Engineer: The target is a bacterial core-binding (CB) domain-containing protein: MNIRDITKHIKWKEGASDSTKDRTIQRIQAMANAIEIQFPEVRYCNQIKLKHMKYVREAWFDNEGLKPTTMADYTRAMRLMIKALGKERHWFGHLGLVQDPSRGGRRVVSRVTKTRSRNRR

The starting nanobody, numbered sequentially along its chain, is: QLQLVESGGGLVQPGGSLRLSCEASGFIVQDYLMAWYRQAPGKQRELVAYIIFGFPPQYADSVKGRFTISRDNAKNTVYLQMNSLRPEDTAIYYCAKQLSNTRLGEDNYWGKGTPVTVSS

Analyst: Every structure and binding outcome here is a computational prediction, not a measurement.

Engineer: In the first round, does Y50R+L99I+R103F make a better or a worse binder?

Analyst: A worse one, by prediction. Binder Tyr50 rests against target Ile37, binder Leu99 grazes target Gln29, and binder Arg103 forms a salt bridge with target Glu36. The variant has no reliable placement. Losing that bridge or putting charge beside isoleucine could hurt, but the effects can't be separated.

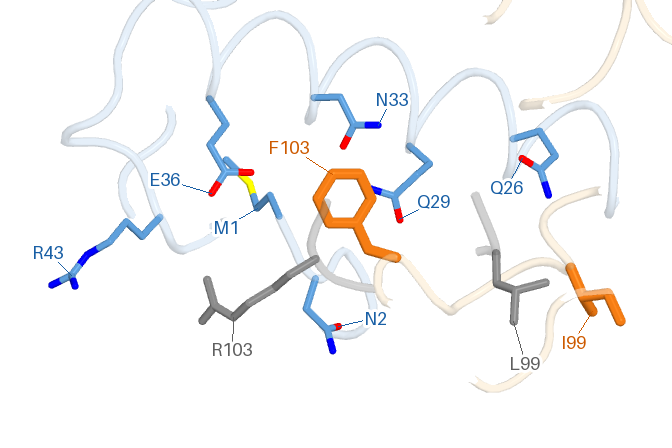
R103F and L99I near target Met1, Gln29, Glu36 and Arg43, with old side chains gray, new ones orange and target residues blue. Throughout, dashed lines are the polar contacts of just the one model drawn; a bond that most other predictions lack is treated as absent in the text.

Engineer: If we introduce R103D alone, should we expect improvement?

Analyst: No, expect a decline. Besides pairing with target Glu36, this CDR3 arginine contacts target Met1 and hydrogen-bonds to the backbone of target Arg43. The variant's pose is uncertain, but a short, negative aspartate plausibly loses that reach and repels the glutamate.

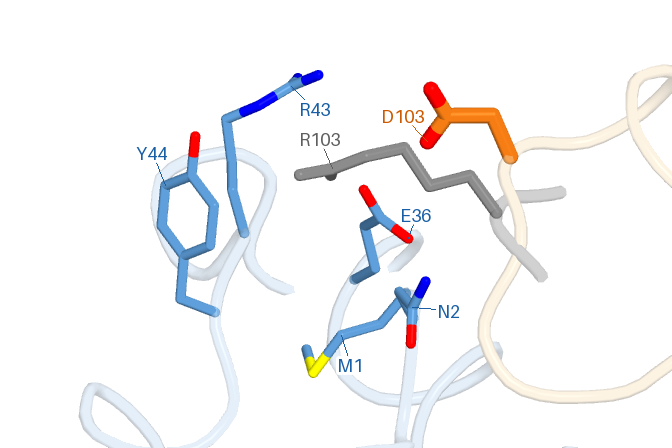
R103D laid onto the earlier pose, near target Met1, Glu36 and Arg43.

Engineer: Does Y32F+I52P+F53E strengthen, weaken or preserve binding?

Analyst: Strengthens, by this estimate, and it becomes the baseline. In CDR2, Glu53 trades phenylalanine's contact with target Thr70 for a salt bridge to target Arg27 and a backbone hydrogen bond to target Tyr74. Binder Pro52 nestles against target Ala30 and Trp60, where isoleucine only brushes the alanine. Binder Phe32 keeps tyrosine's contact with target Gln26, and binder Phe55 gains target Phe61. The CDR2 changes look influential, though no swap is isolated.

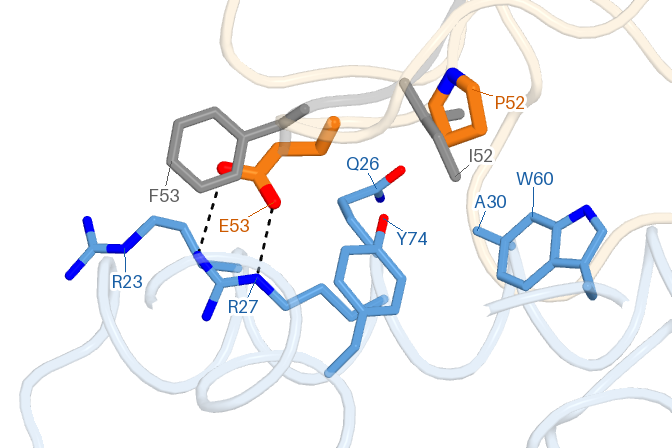
F53E and I52P, with the old binder laid onto the new pose, near target Arg27, Ala30, Trp60 and Tyr74.

Engineer: Is the binder better or worse with E53G?

Analyst: Predicted to be worse. Glycine keeps the backbone bond to target Tyr74 but loses the salt bridge to target Arg27, suggesting that the carboxylate matters. Elsewhere, binder Leu33 gains contact with target Ala30, while binder Asn101 loses a hydrogen bond to target Arg4.

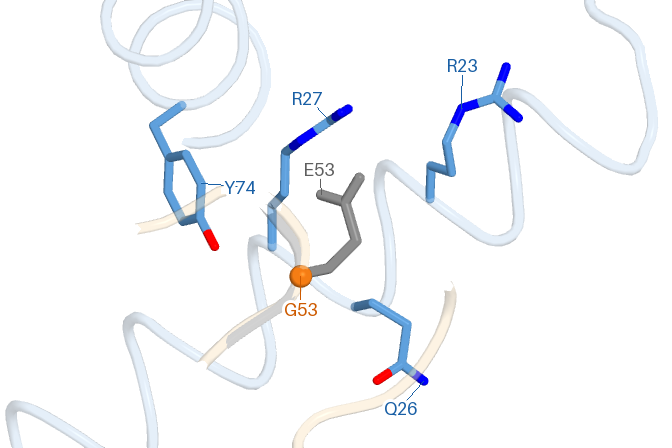
E53G beside target Arg23, Arg27 and Tyr74.

Engineer: Should we expect G54D to help?

Analyst: No, expect a large decline. Binder Gly54 hardly meets target Thr70, and the variant can't be placed reliably, so contacts don't explain it. Perhaps the loop needs glycine's small size or backbone freedom.

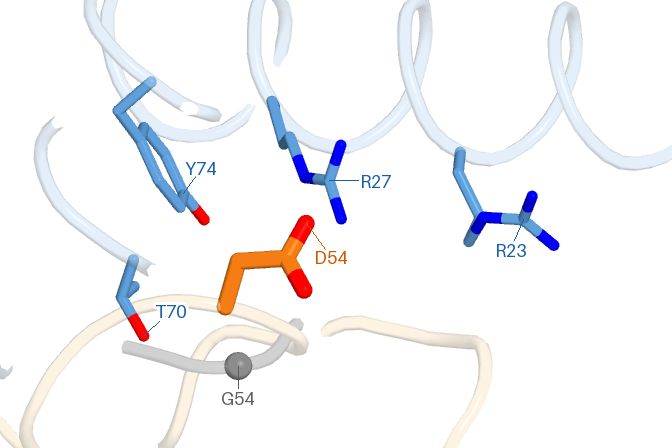
G54D laid onto the earlier pose, near target Arg27, Thr70 and Tyr74.

Engineer: What is your estimate for F55Y+Q98S+T102L?

Analyst: It greatly weakens predicted binding. Binder Phe55 sits among target Trp60, Phe61, Leu66 and Tyr74. Binder Gln98 contacts target Gln29 and hydrogen-bonds to target Asn33, while binder Thr102 is peripheral. No dependable pose emerges. A hydroxyl may suit that hydrophobic patch poorly, and serine may be too short to replace glutamine.

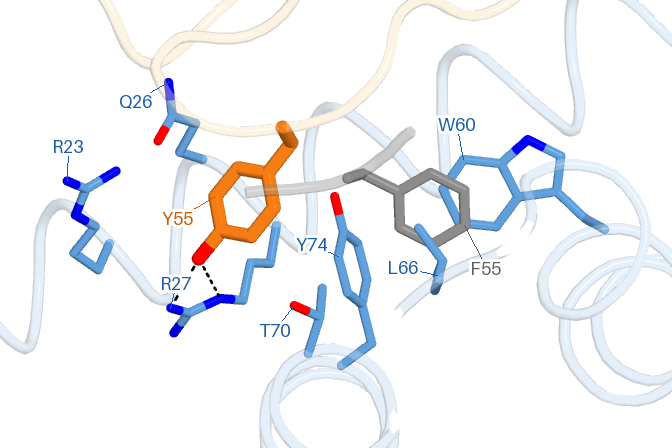
F55Y among target Trp60, Leu66 and Tyr74.

Engineer: Does P56Q give a better or a worse binder?

Analyst: A far worse one, as modelled. Binder Pro56 lies against the target loop at Asn63, Gly65 and Leu66. The glutamine variant's placement is unresolved, but proline probably supplies both a compact surface and a restraint on CDR2's shape.

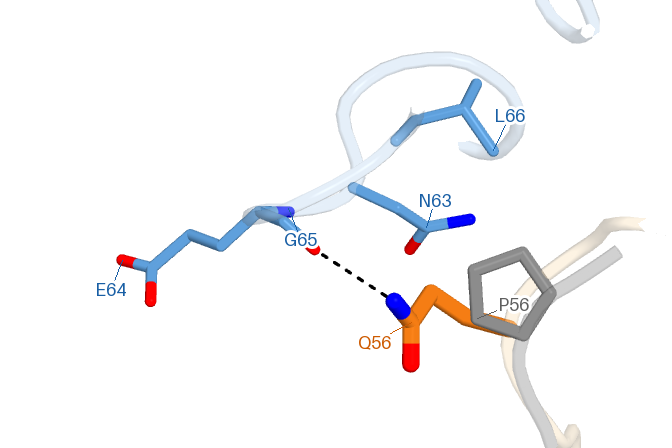
P56Q beside target Asn63, Gly65 and Leu66.

Engineer: If we introduce N101P, should the binder improve?

Analyst: Yes, a large improvement is expected, making this the baseline. Binder Asn101 hydrogen-bonds with target Asn2, Arg4 and Thr7, whereas proline leans on the target helix at Asp22 and Ile25. The pose shifts: binder Asp31 gains a backbone bond to target Gln26, and binder Leu33 meets target Gln29 and Ala30. Binder Phe32 and Leu104 lose target Gln26 and Asn33, respectively, and binder Arg103 escapes the like charge of target Arg43. The benefit may come from this whole rearrangement.

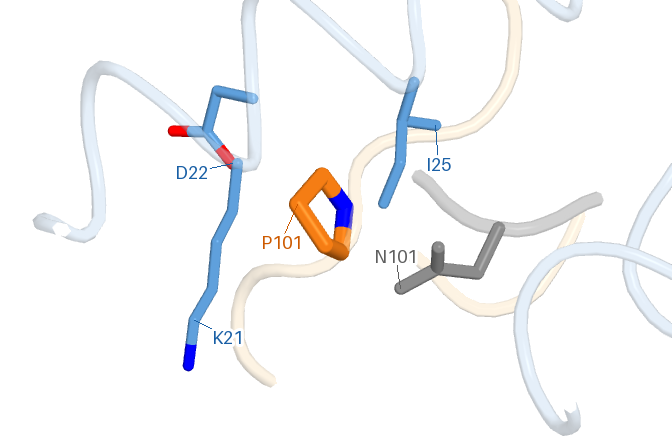
N101P, with the old binder laid onto the new pose, near target Lys21, Asp22 and Ile25.

Engineer: Would L33I+P52S strengthen, weaken or preserve binding?

Analyst: Weaken it sharply, by this estimate. Binder Ile33 retains target Gln29 and Ala30 and adds Gln26, but binder Ser52 gives up proline's packing against target Trp60. Binder Gln58 also loses that tryptophan, and binder Tyr37 loses its bond to target Met1. Uncovering the tryptophan is a plausible cause, though either swap could contribute.

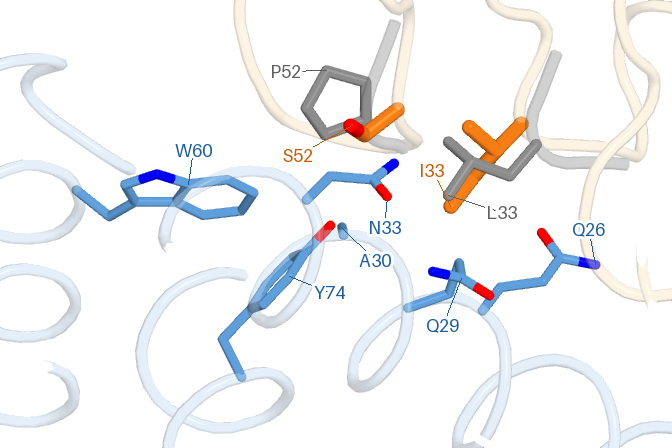
L33I and P52S near target Gln29, Ala30 and Trp60.

Engineer: Is L33R+Y59L+P101D better or worse?

Analyst: Far worse in the prediction, with no trustworthy pose. Arginine may crowd the spot where binder Leu33 meets target Gln29 and Ala30. Aspartate replacing binder Pro101 could repel target Asp22. Binder Tyr59 only skims target Ile37, so its part is unclear.

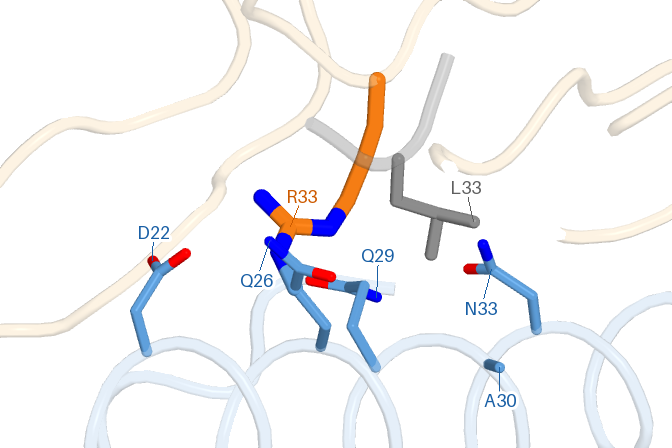
L33R near target Gln26, Gln29 and Ala30.

Engineer: Should we expect a gain from G54F+F55M?

Analyst: No, expect a steep decline. Binder Phe54, like glycine, scarcely reaches target Leu66 and Thr70. Binder Met55 keeps target Trp60 and Leu66 while exchanging Asn63 for Tyr74. The pose moves, and binder framework residues Tyr37, Gln44 and Leu47 lose target Met1, Arg43 and Glu36, respectively. Altering this loop seems to disturb distant contacts.

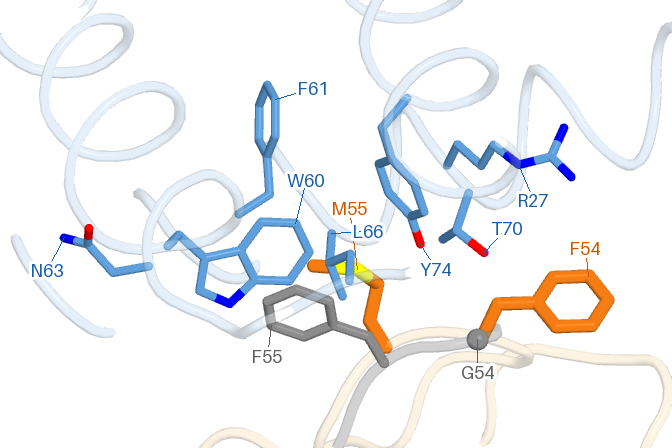
F55M and G54F near target Trp60, Leu66, Thr70 and Tyr74.

Engineer: How do you estimate D31R+Y50F affects binding?

Analyst: It preserves it, by this estimate, so the baseline stays. Binder residue 31 bonds to target Gln26 through its backbone, which arginine can also do. Binder Phe50 loses tyrosine's hydrogen bonds to the target backbone at Ala30 and Ala34, but still covers target Ala30, Asn33 and Ile37 and adds Trp60. Those changes may offset each other.

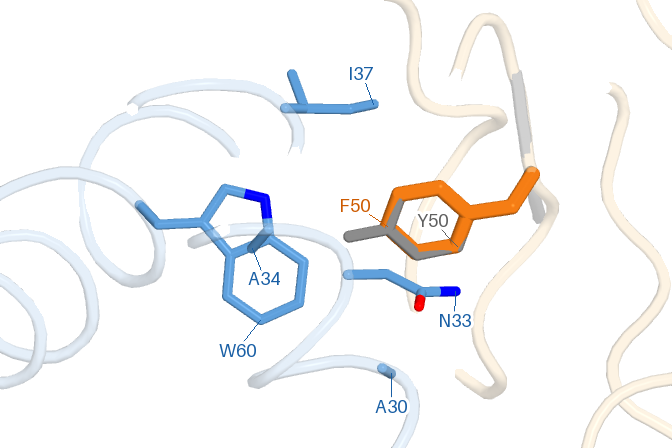
Y50F among target Ala30, Ala34, Ile37 and Trp60.

Engineer: Does P52W+Y59T+L99K make it better or worse?

Analyst: Much worse, as computed, and without a credible placement. Tryptophan may be too bulky where binder Pro52 meets target Trp60, while lysine puts charge where binder Leu99 touches target Ile3. Binder Tyr59 has little contact, but its swap can't be cleared of blame.

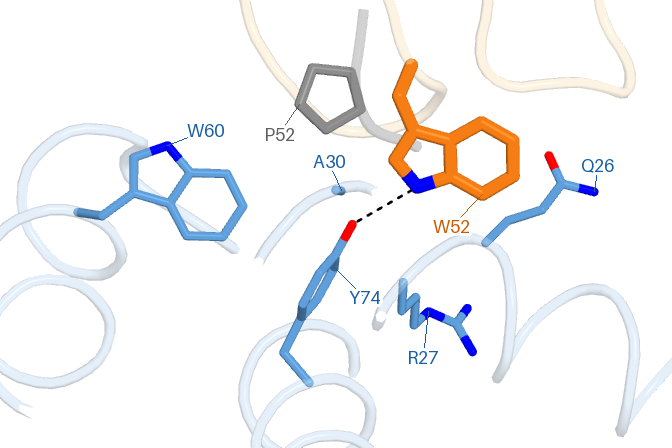
P52W near target Ala30, Trp60 and Tyr74.

Engineer: With Y50F+P101N, should we expect improvement?

Analyst: Yes, improvement is expected, and both swaps enter the baseline. Binder Phe50 again trades its hydrogen bonds for contact with target Trp60. Binder Asn101 loses proline's packing and just grazes target Asp22, while binder Arg103 gains packing against target Asp18. Asparagine doesn't return to its original partners, so proline appears dispensable here. The contacts don't clearly explain the gain, and neither swap appears alone on this baseline.

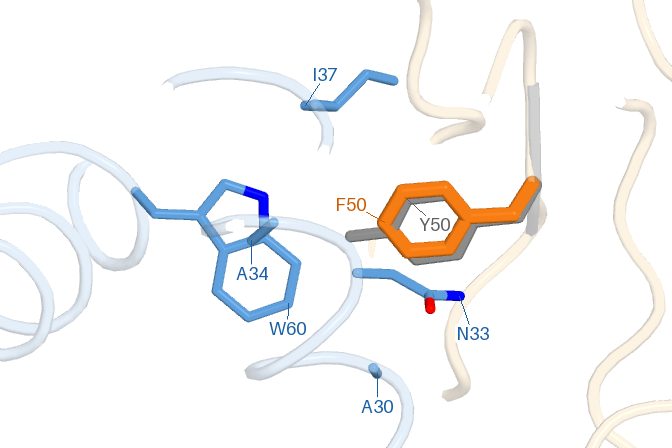
Y50F beside target Ala30, Asn33, Ile37 and Trp60.

Engineer: Does D107K+N108Y strengthen, weaken or preserve binding?

Analyst: Preserves it, by prediction, and neither swap is kept. Binder Tyr108 goes well beyond asparagine's light touch on target Gln29, hydrogen-bonding to it and to the target backbone at Met1 and Ile3. Binder Glu106 adds a backbone bond to target Arg4. However, binder Lys107 loses aspartate's bond to target Asn2, and binder Arg103 loses its salt bridge to target Asp22. Gains and losses apparently cancel.

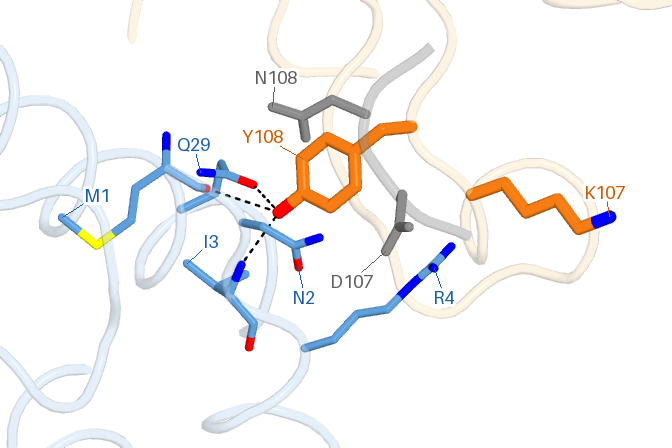
N108Y and D107K near target Met1, Asn2, Ile3, Arg4 and Gln29.

Engineer: Which design ranks best overall?

Analyst: The one from round fourteen, carrying Y32F+Y50F+I52P+F53E relative to the start. It is predicted to be far better, with a confidently modelled interface: QLQLVESGGGLVQPGGSLRLSCEASGFIVQDFLMAWYRQAPGKQRELVAFIPEGFPPQYADSVKGRFTISRDNAKNTVYLQMNSLRPEDTAIYYCAKQLSNTRLGEDNYWGKGTPVTVSS

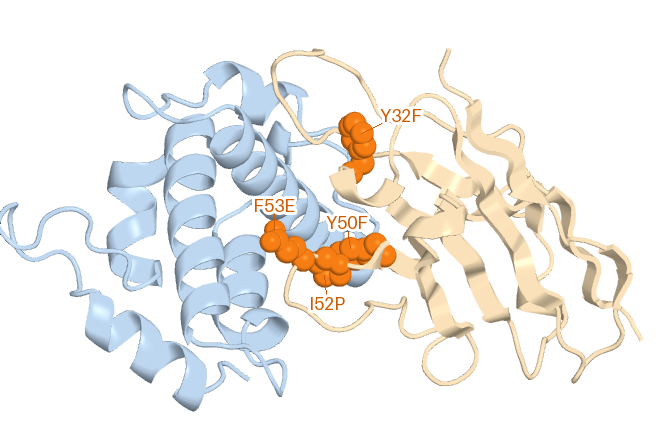
The final complex, with the target pale blue, the binder pale orange and side chains differing from the start as orange spheres.

Engineer: What does this target want from a binder?

Analyst: The predictions favor a hydrophobic CDR2 surface around target Trp60: an aromatic ring at binder position 50, compact Pro52 and Phe55, supported by Gln58. They also favor complementary charges, with binder Glu53 facing target Arg23 and Arg27, and binder Arg103 facing target Asp18 and Asp22 in the final pose. Binder Leu33 and Gln98 cover the target helix around Gln29, while binder Leu99 meets target Ile3.

They favor keeping binder Gly54 and Pro56, and avoiding loss of the acid at 53 or charge reversal at 103. Serine or tryptophan at binder position 52, replacements at 55, and charge at 33, 50, 99 or 101 also look unfavorable, although that evidence comes only from combined swaps.